Mutations at the interface between a nanobody and TorD

The starting design was a 120-residue nanobody that sat against helices and loops of the cytoplasmic chaperone TorD from Psychrobacter, using all three CDRs and part of its framework. All structures were computer models, and effects on binding were predicted from them rather than measured.

Target sequence: MREIDKLLSPLEALQKAVETAGGQTELAKSIDPNQEKLKQQNIWNWLNRDKKTSAKWVVKVSQATGVSCHELRPDIFPEPANDPSNQQDLA

Starting nanobody: EVQLVESGGGLVQAGGSLRLSCAASGFTVSNNNMYWYRQAPGKEREWVAAITISGTTNYADSVKGRFTISRDNSKNTVYLQMNSLKPEDTAVYYCNVLVRIGGGRSRDYWGQGTQVTVSS

Backbone model:
């Protein structure tokens, strides 16, 4: 069986999102420019403690980076067709 | 089928420059975020640079100001210009893409890698 439908783990998807944004601080600023509710420390905790994106923020992370909600939190978005990030899938 | 083929690696003295290429087929480079990673022997693979669909570029702190990611959409190719190279930059460099395969799903694709060796 060839390697098809290999999904990133929630942690790997979060790492990809952070890299796309240019770092933990940059991701936080892209979502919450004033950093009143979301700071670098929150992203660090997701990466190192929770090993997944916060449910509260997953849609905004997806919108900021193009990493789908299904990839970030498959437990919350188990059906890719219902994923809000699918609106970013333009050819 | 999606393929990524890196080239342009080699041996260079510290302070020198190299340009890596990643020729892509099976997908359109400008429709996807594209990434460079590197892996030194005995170390974990680390992210180096990204170029987003919109053309925004981002870099790891260790390479900011020295490396530039770019793309040429007419050649379906991504580049990594590496200047002011240091021995610490010695690694295999990999091109990477997360390609949307429909239904909100994506697949992670990697090239074979190209060796960069920076001598002191």
């Amino acid at each position: 069986m060839r390697e098809i439908d290999k999904l990133l783990s929630p942690l790997e998807a979060l790492q990809k999102a952070v890299e796309t944004a240019g770092g933990q601080t940059e991701l936080a600023k892209s979502i919450d420019p004033n950093q009143e509710k979301l700071k670098q420390q929150n992203i660090w905790n997701w990466l190192n403690r929770d090993k997944k994106t916060s449910a509260k923020w997953v849609v905004k992370v997806s919108q900021a980076t193009g990493v789908s909600c299904h990839e970030l939190r498959p437990d919350i978005f188990p059906e890719p067709a219902n994923d809000p990030s699918n609106q970013q899938d333009l050819a | 089928e999606v393929q990524l083929v890196e080239s342009g690696g080699g041996l260079v003295q510290a302070g020198g420059s190299l340009r890596l290429s990643c020729a892509a087929s099976g997908f359109t480079v400008s429709n996807n975020n594209m990434y460079w990673y590197r892996q030194a022997p005995g170390k974990e693979r680390e992210w180096v640079a990204a170029i987003t669909i919109s053309g925004t570029t981002n870099y790891a702190d260790s390479v900011k100001g020295r490396f530039t990611i770019s793309r040429d959409n007419s050649k379906n190719t991504v580049y990594l210009q590496m200047n002011s190279l240091k021995p610490e930059d010695t690694a295999v460099y990999y091109c990477n893409v997360l390609v949307r395969i429909g239904g909100g799903r994506s697949r992670d694709y990697w090239g074979q890698g190209t060796q960069v060796t920076v001598s002191s």

Numbering is sequential along each chain, and residues belong to the binder unless assigned to the target. Y35, Y37, W47 and N58 gathered around target K16 to G22, with N96 and D108 also engaging target K16. L98 lay against target L8, while N33, R100, G104 and S106 hydrogen-bonded along target T65 to E71.

Round 1 introduced N58V, L98Y and R107G, and the predicted outcome was a large decline in binding. The variant could not be placed reliably. Valine cannot reproduce the side-chain hydrogen bonding of N58, which had engaged the backbone of target T20, so this loss may have contributed.

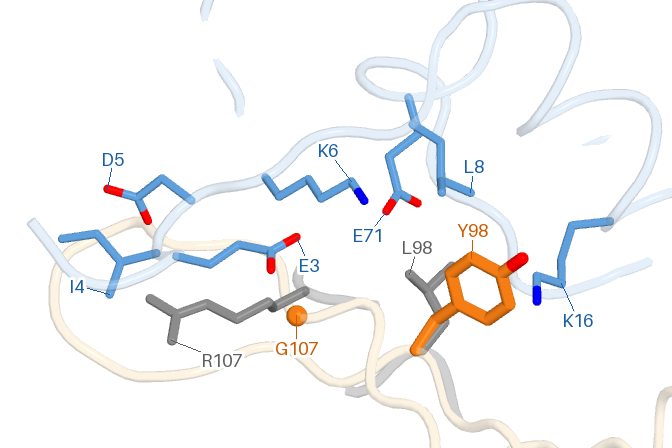
L98Y and R107G overlaid on the earlier pose near target K6, L8 and E71, with old side chains gray, new ones orange and target residues blue. Throughout, dashed lines are the polar contacts of just the one model drawn; the text counts only contacts that most of the models share.

In round 2, the N33Q, R100N and G104W variant was expected to bind less well. Its pose was uncertain, but the replaced residues had hydrogen-bonded to target T65, G66 and S68, respectively, and those bonds may have been disturbed.

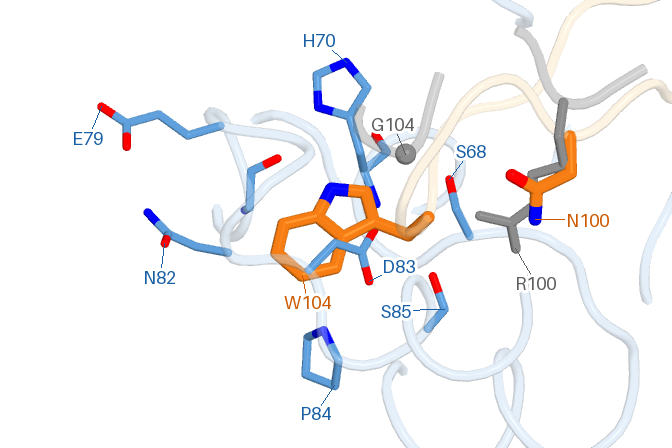
G104W and R100N overlaid on the earlier pose near target S68 and H70.

With L98Y and R107Y in round 3, computed binding came out about equal to the starting design's. Y98 stayed against target L8 and hydrogen-bonded to target E71, while Y107 met target D5 and K6. The pose shifted, however, and R100 and G104 lost their hydrogen bonds, perhaps cancelling the gains.

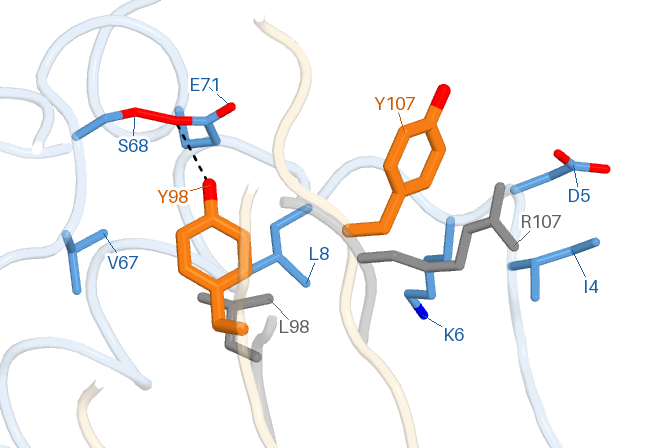
L98Y and R107Y beside target D5, K6, L8 and E71.

Round 4 brought G104L and D108S, with essentially no change in predicted binding. L104 kept the backbone bond to target S68 and added contact with target H70 and P80, whereas S108 gave up the salt bridge to target K16. The two effects may have balanced.

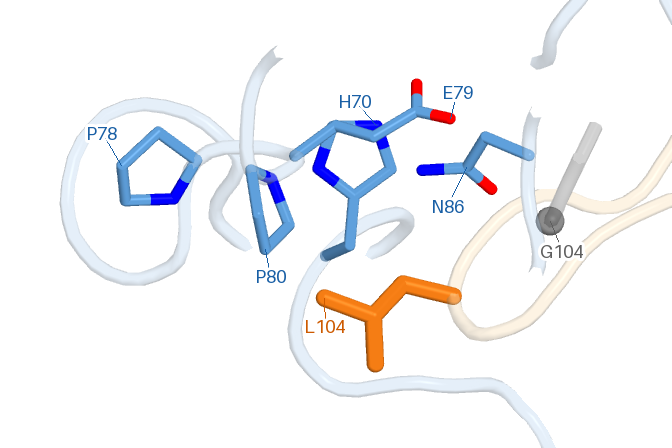
G104L beside target H70 and P80.

The N58K and S106Y variant of round 5 was predicted to be far less able to bind. No dependable pose emerged. Both mutations put larger side chains where compact ones had hydrogen-bonded to target T20 and E71, possibly spoiling that geometry.

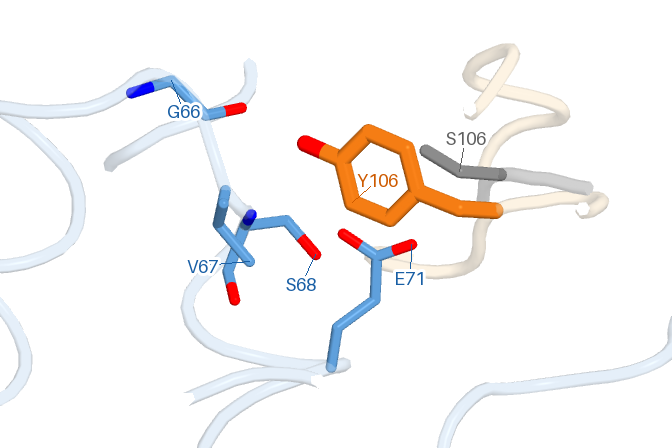
S106Y overlaid on the earlier pose near target S68 and E71.

With G104L and S106Q in round 6, modelled binding came out stronger, and this became the best design so far. S106 had bonded only to target E71. In a shifted pose, Q106 hydrogen-bonded to the backbone of target G66 and S68, lay along target V67, and held target E71 through its own backbone. L104 kept its bond to target S68, and L98 gained contact with target V67. Glutamine's reach and amide group offered a likely explanation, although it was not tested alone.

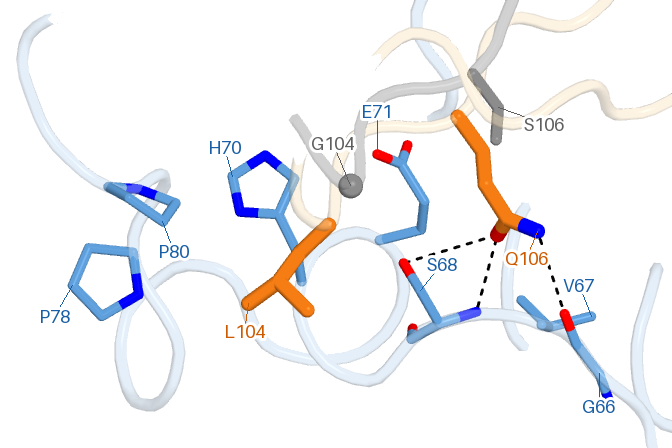
S106Q and G104L beside target G66, V67, S68 and E71.

Round 7 added N58D, R105F and R107A, and predicted binding fell steeply. No trustworthy pose was found. The mutations removed the charge with which R105 paired with target E79, shortened a side chain touching target I4, and took away a hydrogen-bond donor beside target T20; any of these could have mattered.

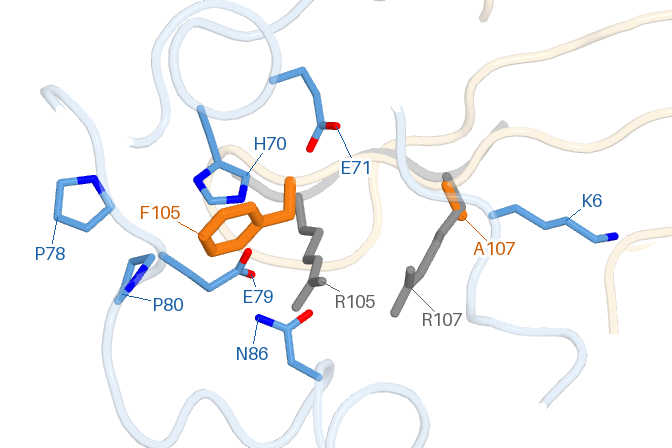
R105F and R107A overlaid on the earlier pose near target K6, H70 and E79.

In round 8, the T52L and S54N variant was expected to bind better, and both mutations were carried forward. T52 had only grazed target T20, whereas L52 rested against it. Position 54 made no lasting contact before or after, and R105 lost contact with target L7. Better nonpolar coverage of target T20 was a plausible, though not isolated, cause.

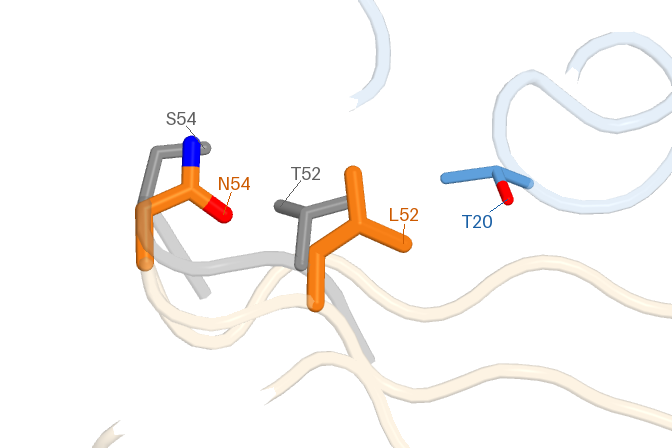
T52L and S54N with target T20.

With N33H and I101L in round 9, computed binding roughly matched the best design so far, and neither was kept. H33 retained the bond to the backbone of target T65 and also touched target T20, while position 101 remained without steady contact. As the pose moved, R105 gained a hydrogen bond to target H70 and L104 lost its bond to target S68, suggesting an even trade.

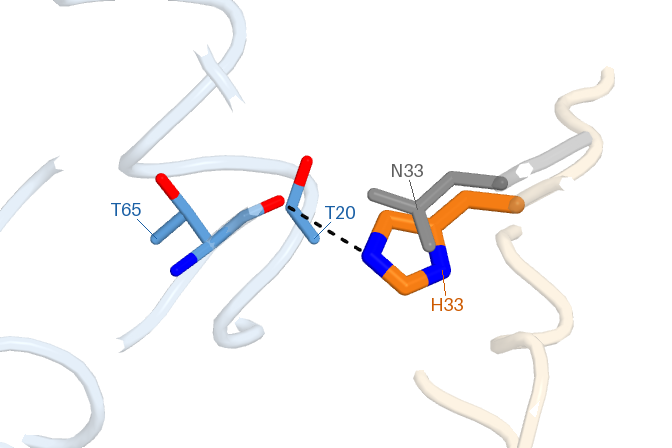
N33H beside target T20 and T65.

Round 10 introduced Y35K and N58Q, and the predicted result was a large decline. The variant's placement was unresolved. Lysine replaced a ring that had lain against target K16 and T20, possibly bringing like charges together, and glutamine may have been too long to preserve N58's bonds to the backbone of target T20 and A21.

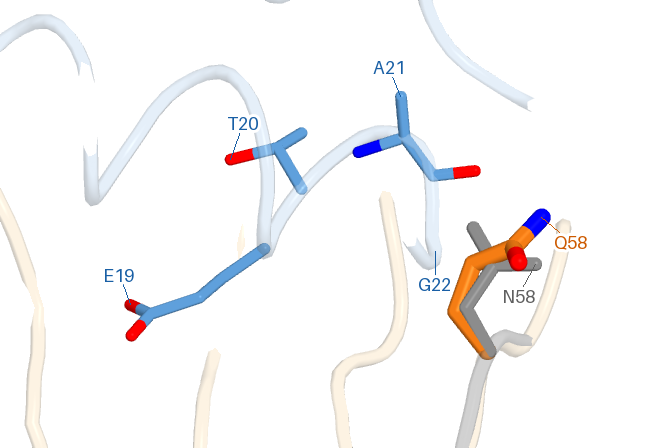
N58Q overlaid on the earlier pose near target T20, A21 and G22.

The R100E, Q106L and R107S variant of round 11 was expected to bind far less well. Without a reliable pose, the cause remained uncertain. Leucine lacks the amide with which Q106 engaged target G66 and S68, while serine offers less surface than R107 had presented to target K6 and L7. R100 had made only glancing contact.

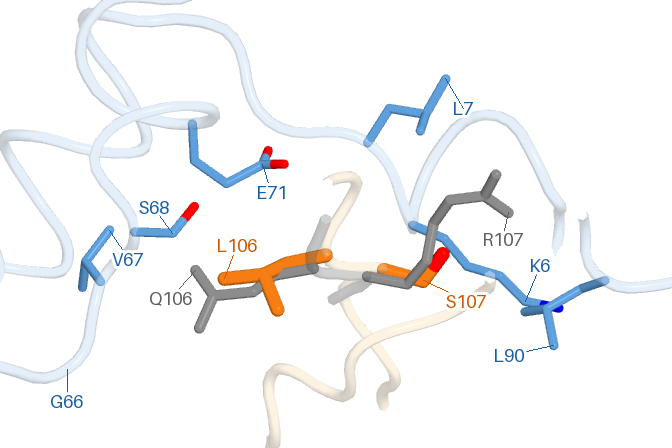
Q106L and R107S overlaid on the earlier pose near target K6, L7, G66 and S68.

With R107L and Y109F in round 12, modelled binding came out about the same, and neither was retained. Both positions still touched target K6, and L107 still met target L7, suggesting that neither the arginine's charge nor the tyrosine's hydroxyl was essential.

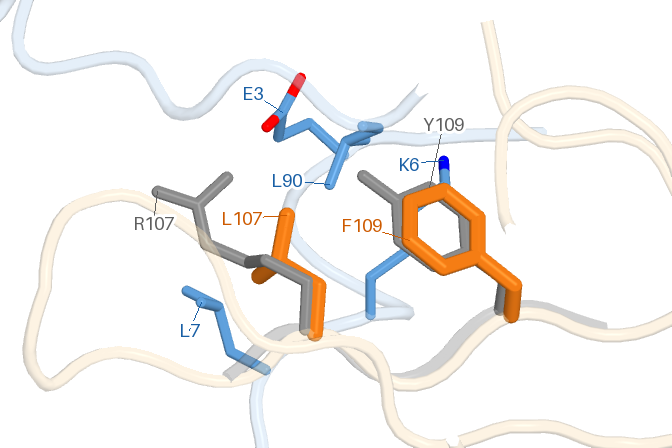
R107L and Y109F beside target K6 and L7.

Round 13 made the mutations G103S, L104Q and Q106N, and predicted binding dropped sharply. In a shifted pose, N106 held target E71 but no longer reached target G66, V67 or S68. Q104 lost the bond to target S68 and, like S103, merely brushed target P80. Asparagine, one methylene shorter than glutamine, appeared unable to span the site.

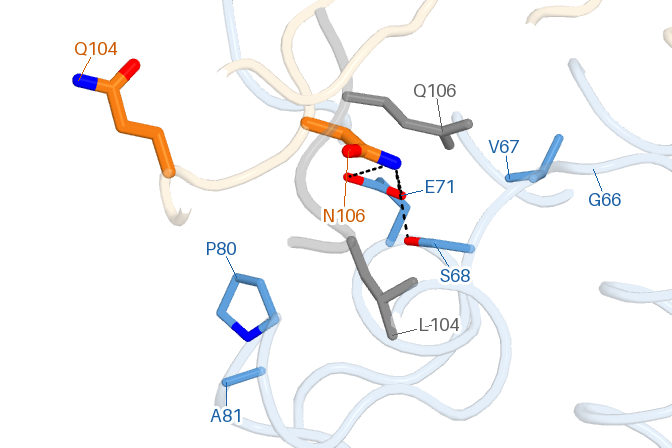
Q106N and L104Q beside target G66, S68, E71 and P80.

In round 14, the I101L, L104G and Q106S variant was predicted to bind much more weakly. L101 made no steady contact, G104 lost the bond to target S68, and S106 bonded only to target E71. The pose moved, separating L98 from target V67 and breaking D108's backbone bond to target K6. This reversal of round 6 supported the value of L104 and Q106 as a pair.

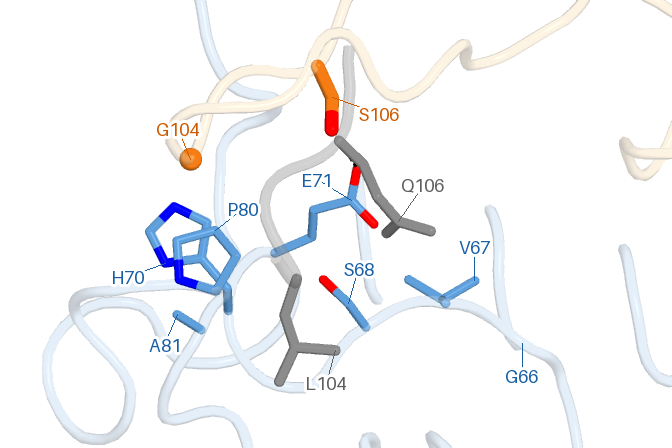
Q106S and L104G beside target G66, V67, S68 and E71.

With Y35S, R100K and R105K in round 15, computed binding came out weaker. K105 preserved the salt bridge to target E79, and K100 lost only marginal contacts. S35, however, gave up the tyrosine's contact with target K16 and its hydrogen bond to target T20, making it the likeliest cause.

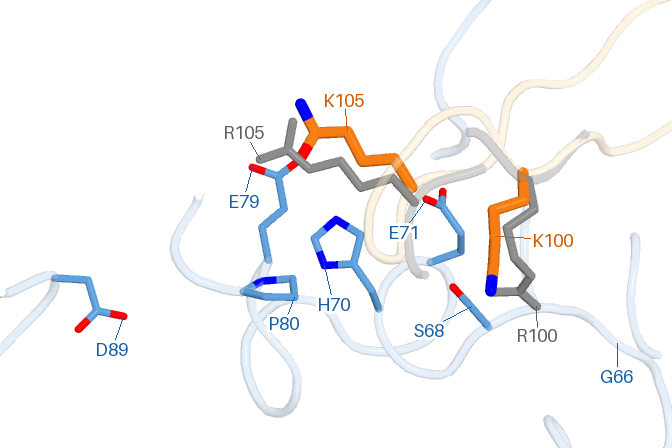
R105K and R100K with target G66, S68 and E79.

Round 16 introduced L98I, G102Q and D108E, and the predicted outcome was a decline. E108 reproduced the aspartate's contacts, and Q102 found no stable partner. I98 touched target K16 but left target L8 and V67, and the shifted pose cost L104 its bond to target S68. Isoleucine's branching may have fitted poorly, outweighing a new salt bridge between R107 and target D5.

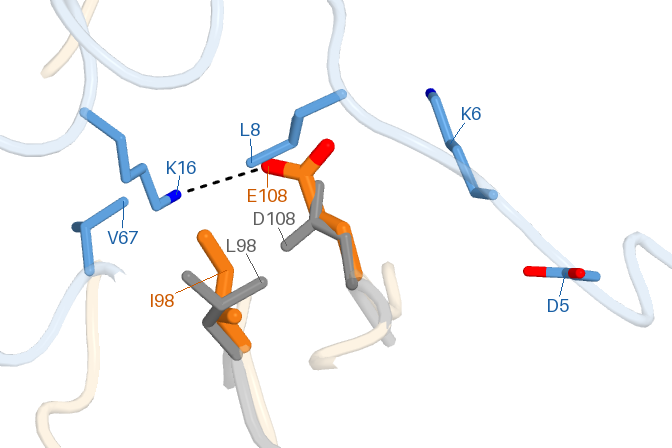
D108E and L98I beside target K6, L8, K16 and V67.

The N33H, L98F and R107I variant of round 17 was expected to bind better, and all three mutations were kept. F98 retained contact with target L8 and V67 while also reaching target K16. H33 added contact with target T20, and I107 met target D5 in place of target K6 and L7. The pose shifted, giving R100 and R105 hydrogen bonds to target N86 and H70, respectively, while L104 lost its bond to target S68. The broad ring of F98 plausibly helped, but its share could not be separated.

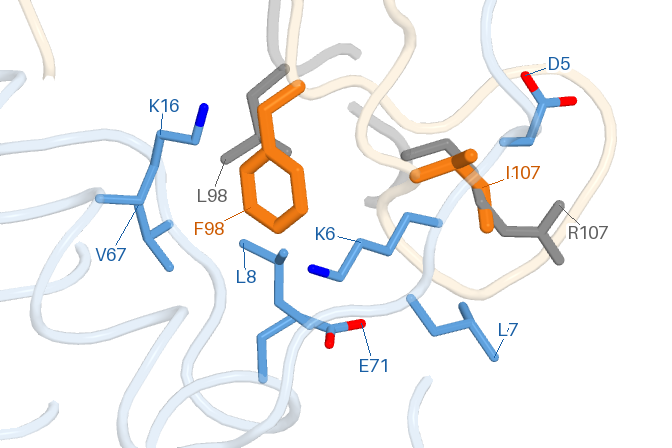
L98F and R107I beside target D5, L8, K16 and V67.

The round 17 design was the best overall, carrying N33H, T52L, S54N, L98F, G104L, S106Q and R107I. Its interface was modelled with confidence, and its predicted binding was far better than that of the starting design.

Final nanobody: EVQLVESGGGLVQAGGSLRLSCAASGFTVSNNHMYWYRQAPGKEREWVAAILINGTTNYADSVKGRFTISRDNSKNTVYLQMNSLKPEDTAVYYCNVFVRIGGLRQIDYWGQGTQVTVSS

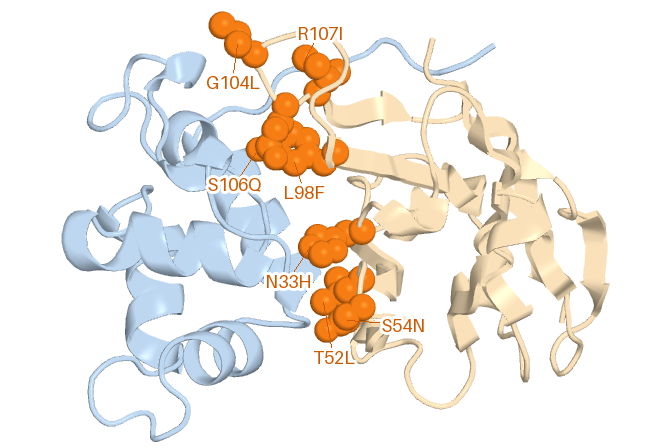
The final complex, with the target pale blue, the binder pale orange and side chains that differ from the start as orange spheres.

Taken together, the predictions favored a binder that held both the K16 to G22 and the G66 to E71 stretches of the target. At the first, they favored tyrosine at binder position 35, a compact amide at 58 and leucine at 52. At the second, they favored glutamine at 106, long enough to hydrogen-bond to the target backbone, accompanied by leucine at 104. Phenylalanine at 98 offered a nonpolar bridge between the two. Position 107 tolerated large uncharged side chains, and an acid at 108 paired with target K16, although it appeared dispensable alongside G104L. The predictions argued against replacing Y35, N58 or Q106, and more tentatively against isoleucine at 98. Because every round combined mutations, each of these preferences remained an inference.